Fitting a minibinder to a SnoaL-like protein

A lone histidine stands out in the binding site of this SnoaL-like domain-containing protein. It sits on a strand, in a surface that also takes in a helix face and several loops. The binder is a 79-residue miniprotein that meets this surface with its strands and loops. All structures and binding outcomes here are computed, not measured.

The target sequence: MASALPKPIAAYVEANAQLDVDGMLKPFAADAVLSDNGKRHEGHAELRTLFEDEVIAVKAIFTPDAVRHEDGQVVVEGPAHGDFKGSPIRFTYRFTLENDAIKALEITL

The starting binder: GEVEFIFFYRYDDAEDGYSIYAAAYRDGDTLNIIPNPFEDEEEATEEEIREEAEEIAEEIAEELGSDDPPIINFYPLLN

Predicted complex (target, then binder):
């Protein structure tokens, strides 16, 4: 049963549940790239700004309810709840892992 | 060893009560998603959903061979 989140993704999810920005950043590689509906963020400094502005500020919590492995990526789906218009919204997170770290994350609806 | 559980919950206007939206447990380094851990219940109190969560956690911990009471963490969701 493919219901387990690999270690770096589990760490991200648990830190997000606690609104812990440092914990959310830790599993990302130093040169990781995050794409949020086509908007690109590179490296920890830009990711920290993104998390502070889009997660902490609105207390957004992503609660995964499905996981699958596809094309060498870990695809995780679930709603995000928070103080934002249209909450909750269901997102698809596509994680590319390298050396037990998140090398890339693509977030889409 | 002890199995650690995470339950996400909030008040659900459609159910006129509290609902558990997601659940997972940690056994080792991974976080395991609990699929469909809830029964459909309308007008559930917070105490009722916590009791259901405890029952689910105890059942899974037992199946994993744990002799320890599970550690259960509840996280409220907005909206």
């Amino acid at each position: 049963m493919a219901s387990a989140l690999p270690k770096p993704i589990a760490a991200y999810v648990e830190a997000n549940a606690q609104l812990d920005v440092d914990g959310m950043l830790k599993p990302f590689a130093a040169d990781a790239v995050l794409s949020d509906n086509g908007k690109r963020h590179e490296g920890h400094a830009e990711l920290r700004t993104l998390f502070e502005d889009e997660v902490i500020a609105v207390k957004a919590i992503f609660t995964p309810d499905a996981v699958r492995h596809e094309d060498g990526q870990v695809v995780v789906e679930g709603p995000a709840h928070g103080d934002f218009k249209g909450s909750p919204i269901r997102f698809t997170y596509r994680f590319t892992l390298e050396n037990d770290a998140i090398k890339a994350l693509e977030i889409t609806l | 060893g002890e199995v650690e559980f995470i339950f996400f919950y909030r008040y659900d206007d459609a159910e006129d009560g509290y609902s558990i939206y997601a659940a997972a447990y940690r056994d080792g380094d991974t976080l395991n998603i609990i699929p469909n851990p809830f029964e459909d219940e309308e007008e559930a109190t917070e105490e009722e959903i916590r009791e259901e969560a405890e029952e689910i956690a105890e059942e899974i911990a037992e199946e994993l061979g744990s002799d320890d009471p599970p550690i259960i963490n509840f996280y409220p969701l907005l909206n």

Each step edits the binder's running best and is compared with it.

Does L31→G send predicted binding up, send it down, or leave it flat? Down. On the binder's third strand, L31 forms a backbone hydrogen bond with target L5 and rests against target L5, A10 and E14. The glycine variant cannot be placed reliably on the target. Glycine removes the nonpolar side chain and loosens the backbone, and either change could undermine this pairing.

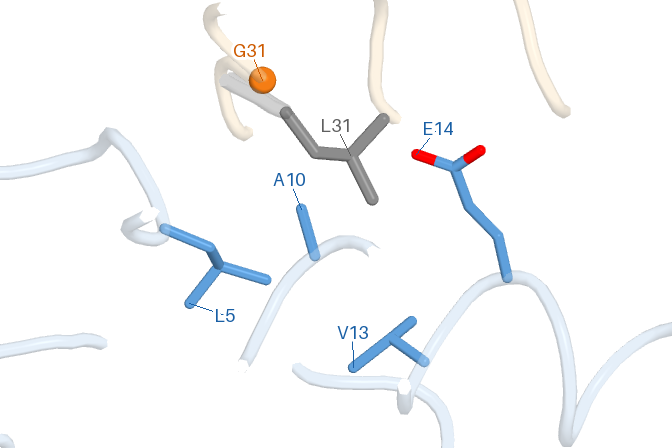
L31→G is overlaid on the earlier pose near target L5, A10, V13 and E14, with the old side chain gray, the new residue orange and the target blue. Here and below, any dashes link polar atoms that lie close in one sampled model; a bond that most other predictions lack is treated as absent in the text.

Would F8→R + R26→A bind better or worse than the running best? Worse, by prediction. Binder F8, on the first strand, lies against target A17, I61 and T63, while binder R26, on the second, forms a salt bridge with target E14. No convincing complex emerges after the edits. A charge on a largely nonpolar patch and a lost salt bridge are both plausible costs, but this step cannot separate them.

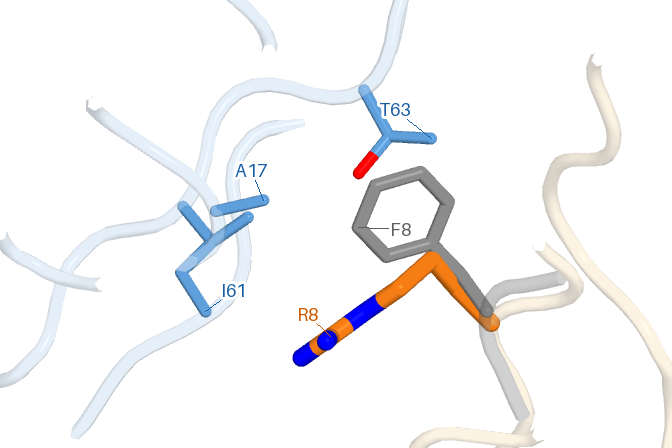
F8→R is shown with target A17, I61 and T63.

Would you keep F8→M or drop it? Drop it; predicted binding suffers. Methionine is still hydrophobic, yet with it replacing the ring against target A17, I61 and T63, the binder's placement becomes uncertain. This suggests that the patch prefers a broad, rigid side chain to a slender, flexible one.

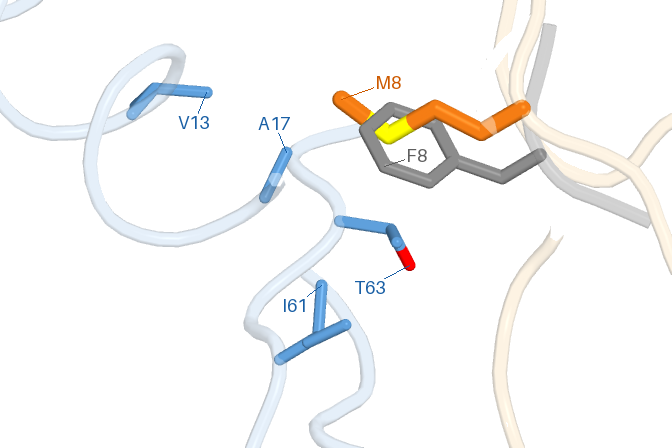
F8→M is shown with target V13, A17, I61 and T63.

Does L31→I damage the interface? Yes, binding is expected to suffer. Leucine's contacts with target L5, A10 and E14 give way to a model too uncertain to interpret. Isoleucine is the same size but branches closer to the backbone, so this result and the glycine one point to a need for leucine's particular shape.

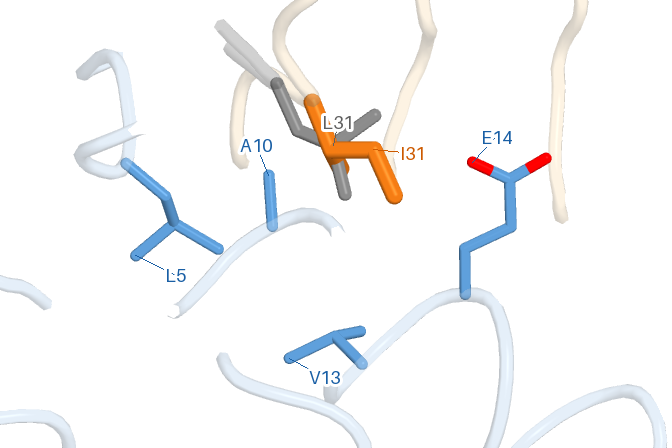
L31→I is shown with target L5, A10, V13 and E14.

Up, down or flat: what does I33→F do to predicted binding? Down. Binder I33, also on the third strand, makes a backbone hydrogen bond with target S3 and nestles among target L5, P64, D65, A66 and V67. The phenylalanine variant finds no dependable docking position, perhaps because the ring is too bulky for that space.

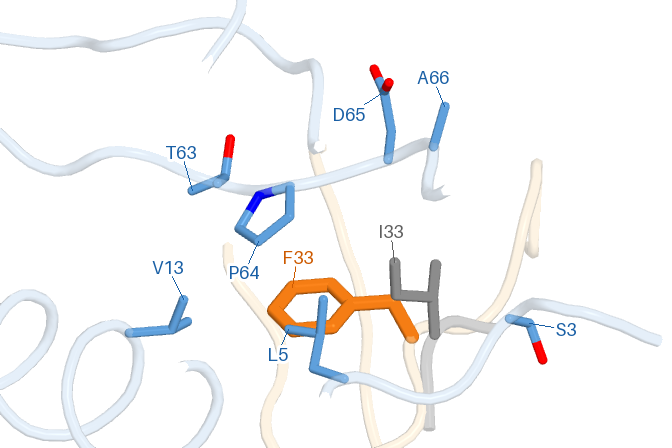
I33→F is overlaid on the earlier pose near target S3, L5, P64, D65 and A66.

Is T30→F + I33→L better or worse than the running best? It is predicted to bind worse. Before the edits, both of these third-strand residues touch target L5; afterward, there is no trustworthy arrangement to inspect. One edit replaces a small polar group with a large ring and the other moves a branch point, and this result alone cannot assign the blame. The starting design remains the running best.

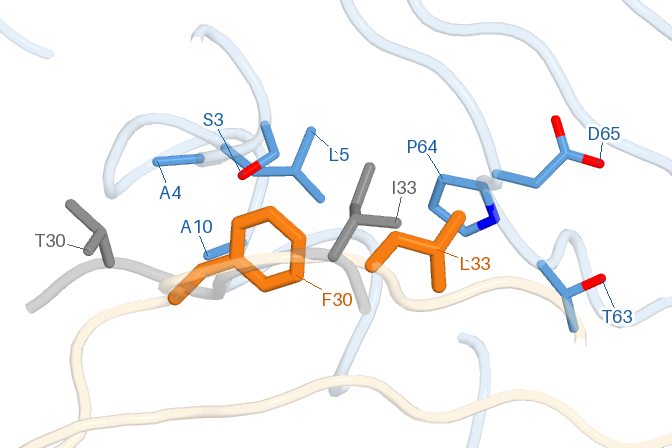
T30→F + I33→L is overlaid on the earlier pose near target S3, A4, L5, P64 and D65.

Would you keep or drop I33→L on its own? Keep it; predicted binding improves, making this the running best. Leucine retains the backbone bond to target S3 and the packing against target L5, P64, D65, A66 and V67. With the partners unchanged, the gain probably reflects a better fit to the same hollow. It also implicates T30→F in the previous step's loss.

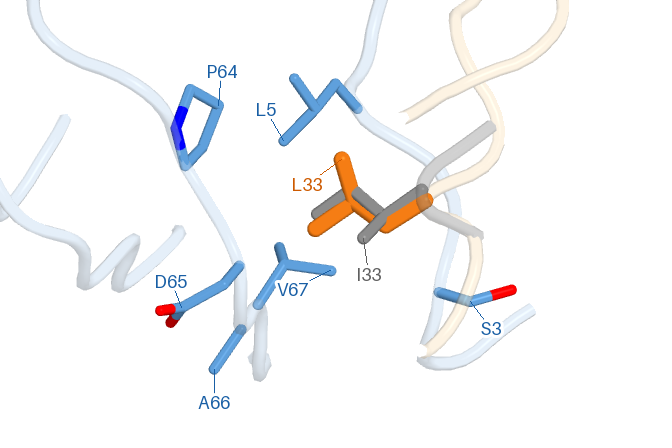
I33→L is shown with target S3, L5, P64, D65, A66 and V67.

Can you tell whether F74→A harms binding? Yes, the prediction is that it does. Position 74, on the binder's fourth strand, has no lasting target contact with either side chain. Elsewhere, binder L31 picks up target V13 and binder T30 loses target P6. The ring may support the binder's own fold, so that removing it disturbs the interface indirectly.

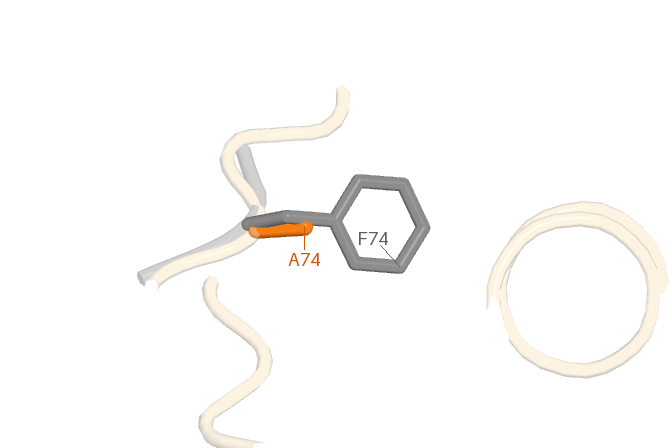
F74→A is shown with no target residue near enough to draw.

Would L33→Y bind better or worse than the running best? Worse, in the model. Leucine fits among target L5 and P64 through V67, whereas tyrosine leaves the binding geometry unresolved. Both aromatic residues tried here fare poorly, which supports the idea of a hollow with limited room.

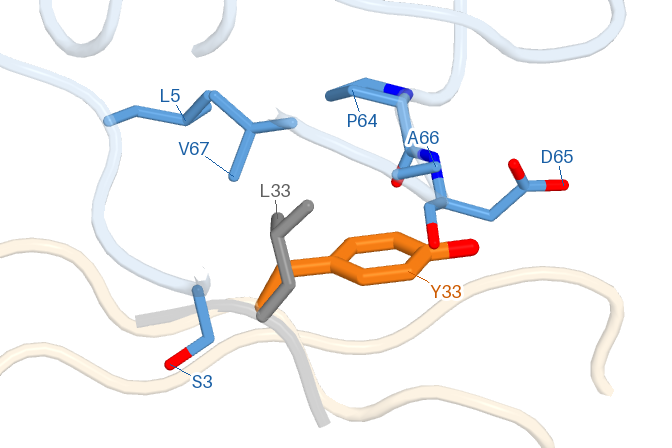
L33→Y is overlaid on the earlier pose near target S3, L5 and P64 through V67.

Is F8→W one to keep or to drop? Keep it; computed binding improves, and it joins L33 in the running best. Tryptophan holds on to target A17 and T63 and trades target I61 for V13. Binder L31 also gains target V13, while binder R10 loses target H81, binder T30 loses target P6, and binder D29 loses a salt bridge to target K7. The larger ring may cover the nonpolar helix face well enough to outweigh those losses.

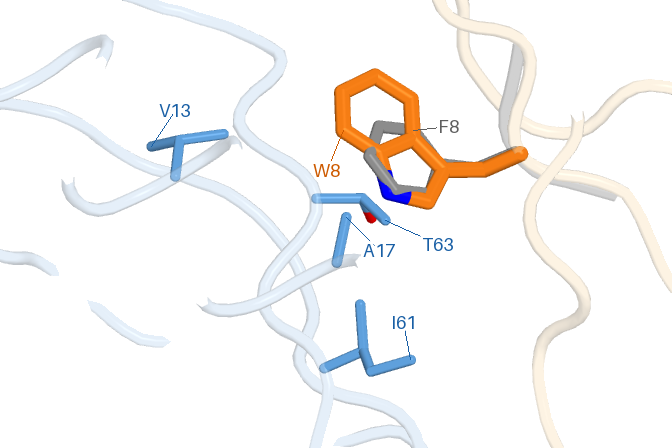
F8→W is shown with target V13, A17, I61 and T63.

Would you keep P70→I or drop it? Either way; predicted binding stays about the same, and the edit is not carried forward. Neither residue at this binder loop position makes steady contact with the target. Binder A22 comes to rest against target T63, with no evident benefit.

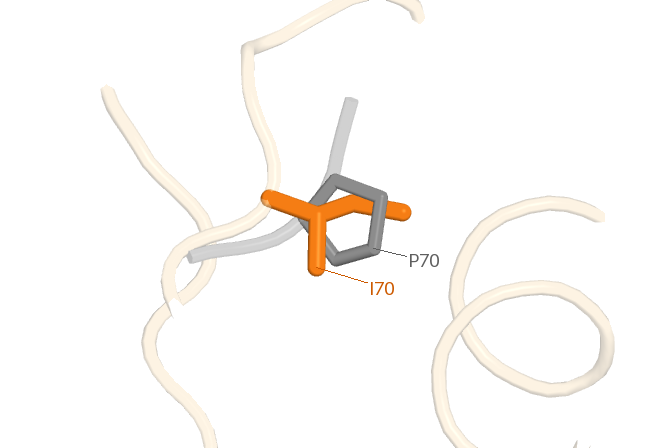
P70→I is shown with no target residue close enough to include.

Does G17→S + Y75→F damage the interface? No, it is predicted to benefit binding, and both edits enter the running best. Binder position 17, on the second strand, has no steady target contact before or after. On the fourth strand, F75 lies against target A17 and Q18 just as tyrosine does. Serine may steady its strand, or a ring without the hydroxyl may suit the helix better, but neither edit is tested alone.

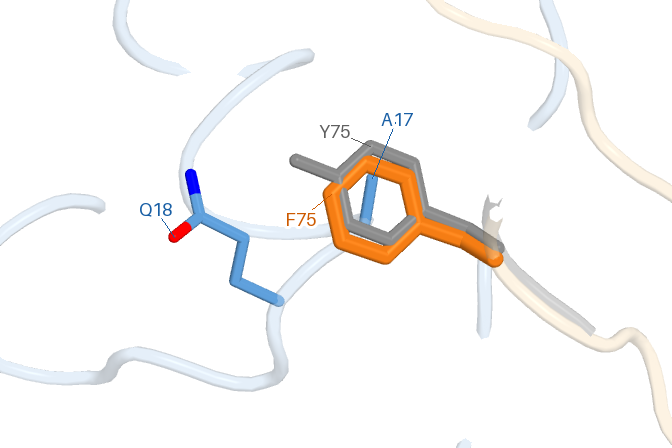
Y75→F is shown with target A17 and Q18.

Is predicted binding up, down or flat with S19→T + P70→I? Down. Neither binder position, 19 on the second strand or 70 in a loop, engages the target consistently in either design, so the contacts offer no explanation. Since P70→I is about neutral in an earlier background, suspicion falls on S19→T or on the combination.

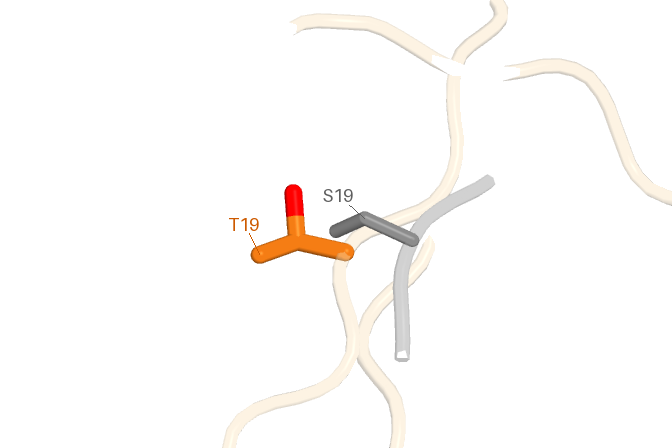
S19→T is shown with no target residue near enough to draw.

Would V3→I bind better or worse than the running best? Neither; the prediction is about the same, and valine stays. This first-strand position has no persistent target contact with either residue, and it appears to tolerate the extra carbon.

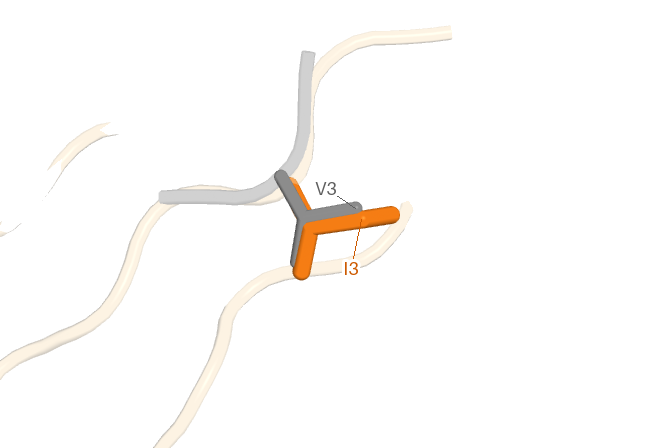
V3→I is shown with no target residue within drawing range.

Should G1→N be kept or dropped? Either would do; modelled binding hardly shifts, and the running best retains glycine. The binder's first residue sits in a loop and makes no steady contact in either form, so the added amide seems to have little to offer.

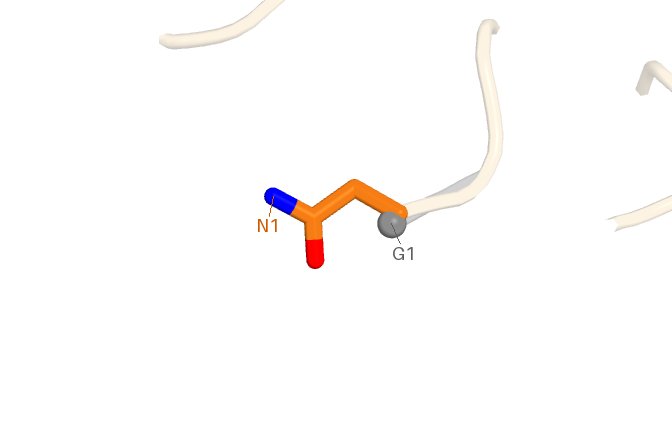
G1→N is shown with no target residue close enough to appear.

Does Y21→R hurt the interface? No, binding is expected to benefit, and the edit is carried forward. Binder Y21, on the second strand, leans on target P79 and H81, while arginine finds no steady partner. At the binder's tail, L78 gains a backbone hydrogen bond with target G82 and loses touch with target D83, and N79 gains a backbone hydrogen bond to target H81. Binder L31 also picks up packing against target E14. Removing the ring may let the tail settle beside the histidine.

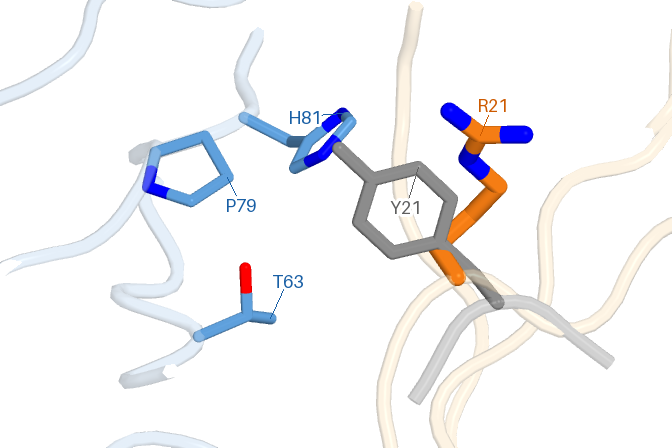
Y21→R is shown with target T63, P79 and H81.

Up, down or flat: how does W8→F + A22→P affect predicted binding? Down, by a large margin, so neither edit is kept. Binder F8 returns to target I61 at the expense of V13. On the second strand, P22 adds target P64 and D65 to alanine's contact with T63, and binder P35 also reaches target D65. The tail loses the backbone bonds gained in the previous step, though binder L78 forms one to target H81. Undoing the favorable tryptophan probably costs something, and proline, which lacks a backbone NH, may distort the strand. Their shares of the loss are unknown.

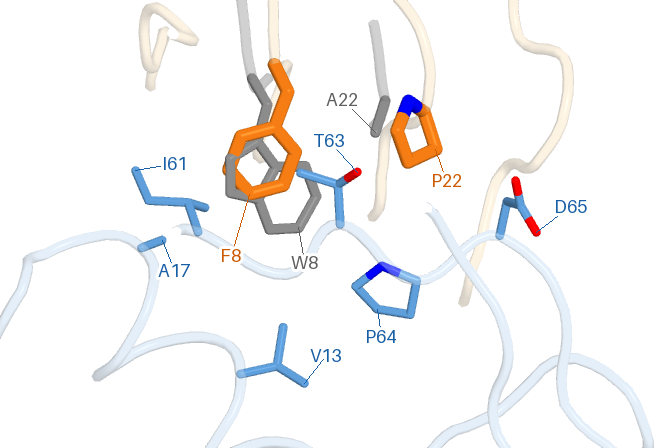
W8→F + A22→P is shown with target V13, A17, I61, T63, P64 and D65.

The best design overall carries F8→W + G17→S + Y21→R + I33→L + Y75→F. It is predicted to bind far better than the start, and its interface is modelled with confidence.

Its sequence: GEVEFIFWYRYDDAEDSYSIRAAAYRDGDTLNLIPNPFEDEEEATEEEIREEAEEIAEEIAEELGSDDPPIINFFPLLN

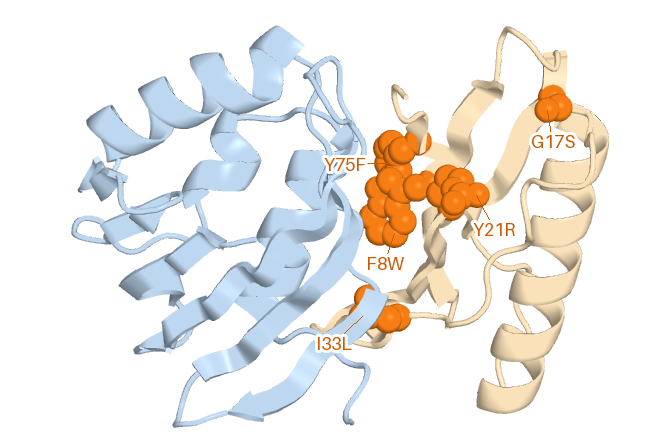
The final complex shows the target in pale blue and the binder in pale orange, with side chains that differ from the start as orange spheres.

What does this target want from a binder? The predictions favor a strand that hydrogen-bonds to the backbone of target S3 and L5, with leucine at binder position 31 against the helix and leucine at 33 among target L5 and P64 through V67. They favor a broad aromatic at binder position 8, where tryptophan covers target V13, A17 and T63. Binder F75, beside target A17 and Q18, is favored together with binder S17.

Around that core, the best model keeps a salt bridge from binder R26 to target E14 and lays binder L77 against target I61, T63 and H81. Its tail hydrogen-bonds to target H81 and G82, an arrangement favored by arginine over tyrosine at binder position 21.

On the binder, the predictions argue against glycine or isoleucine at 31, aromatic rings at 33, methionine at 8, alanine at 74 and probably phenylalanine at 30. Arginine at 8, alanine at 26, threonine at 19 and proline at 22 also call for caution, though each appears only in an unfavorable pair.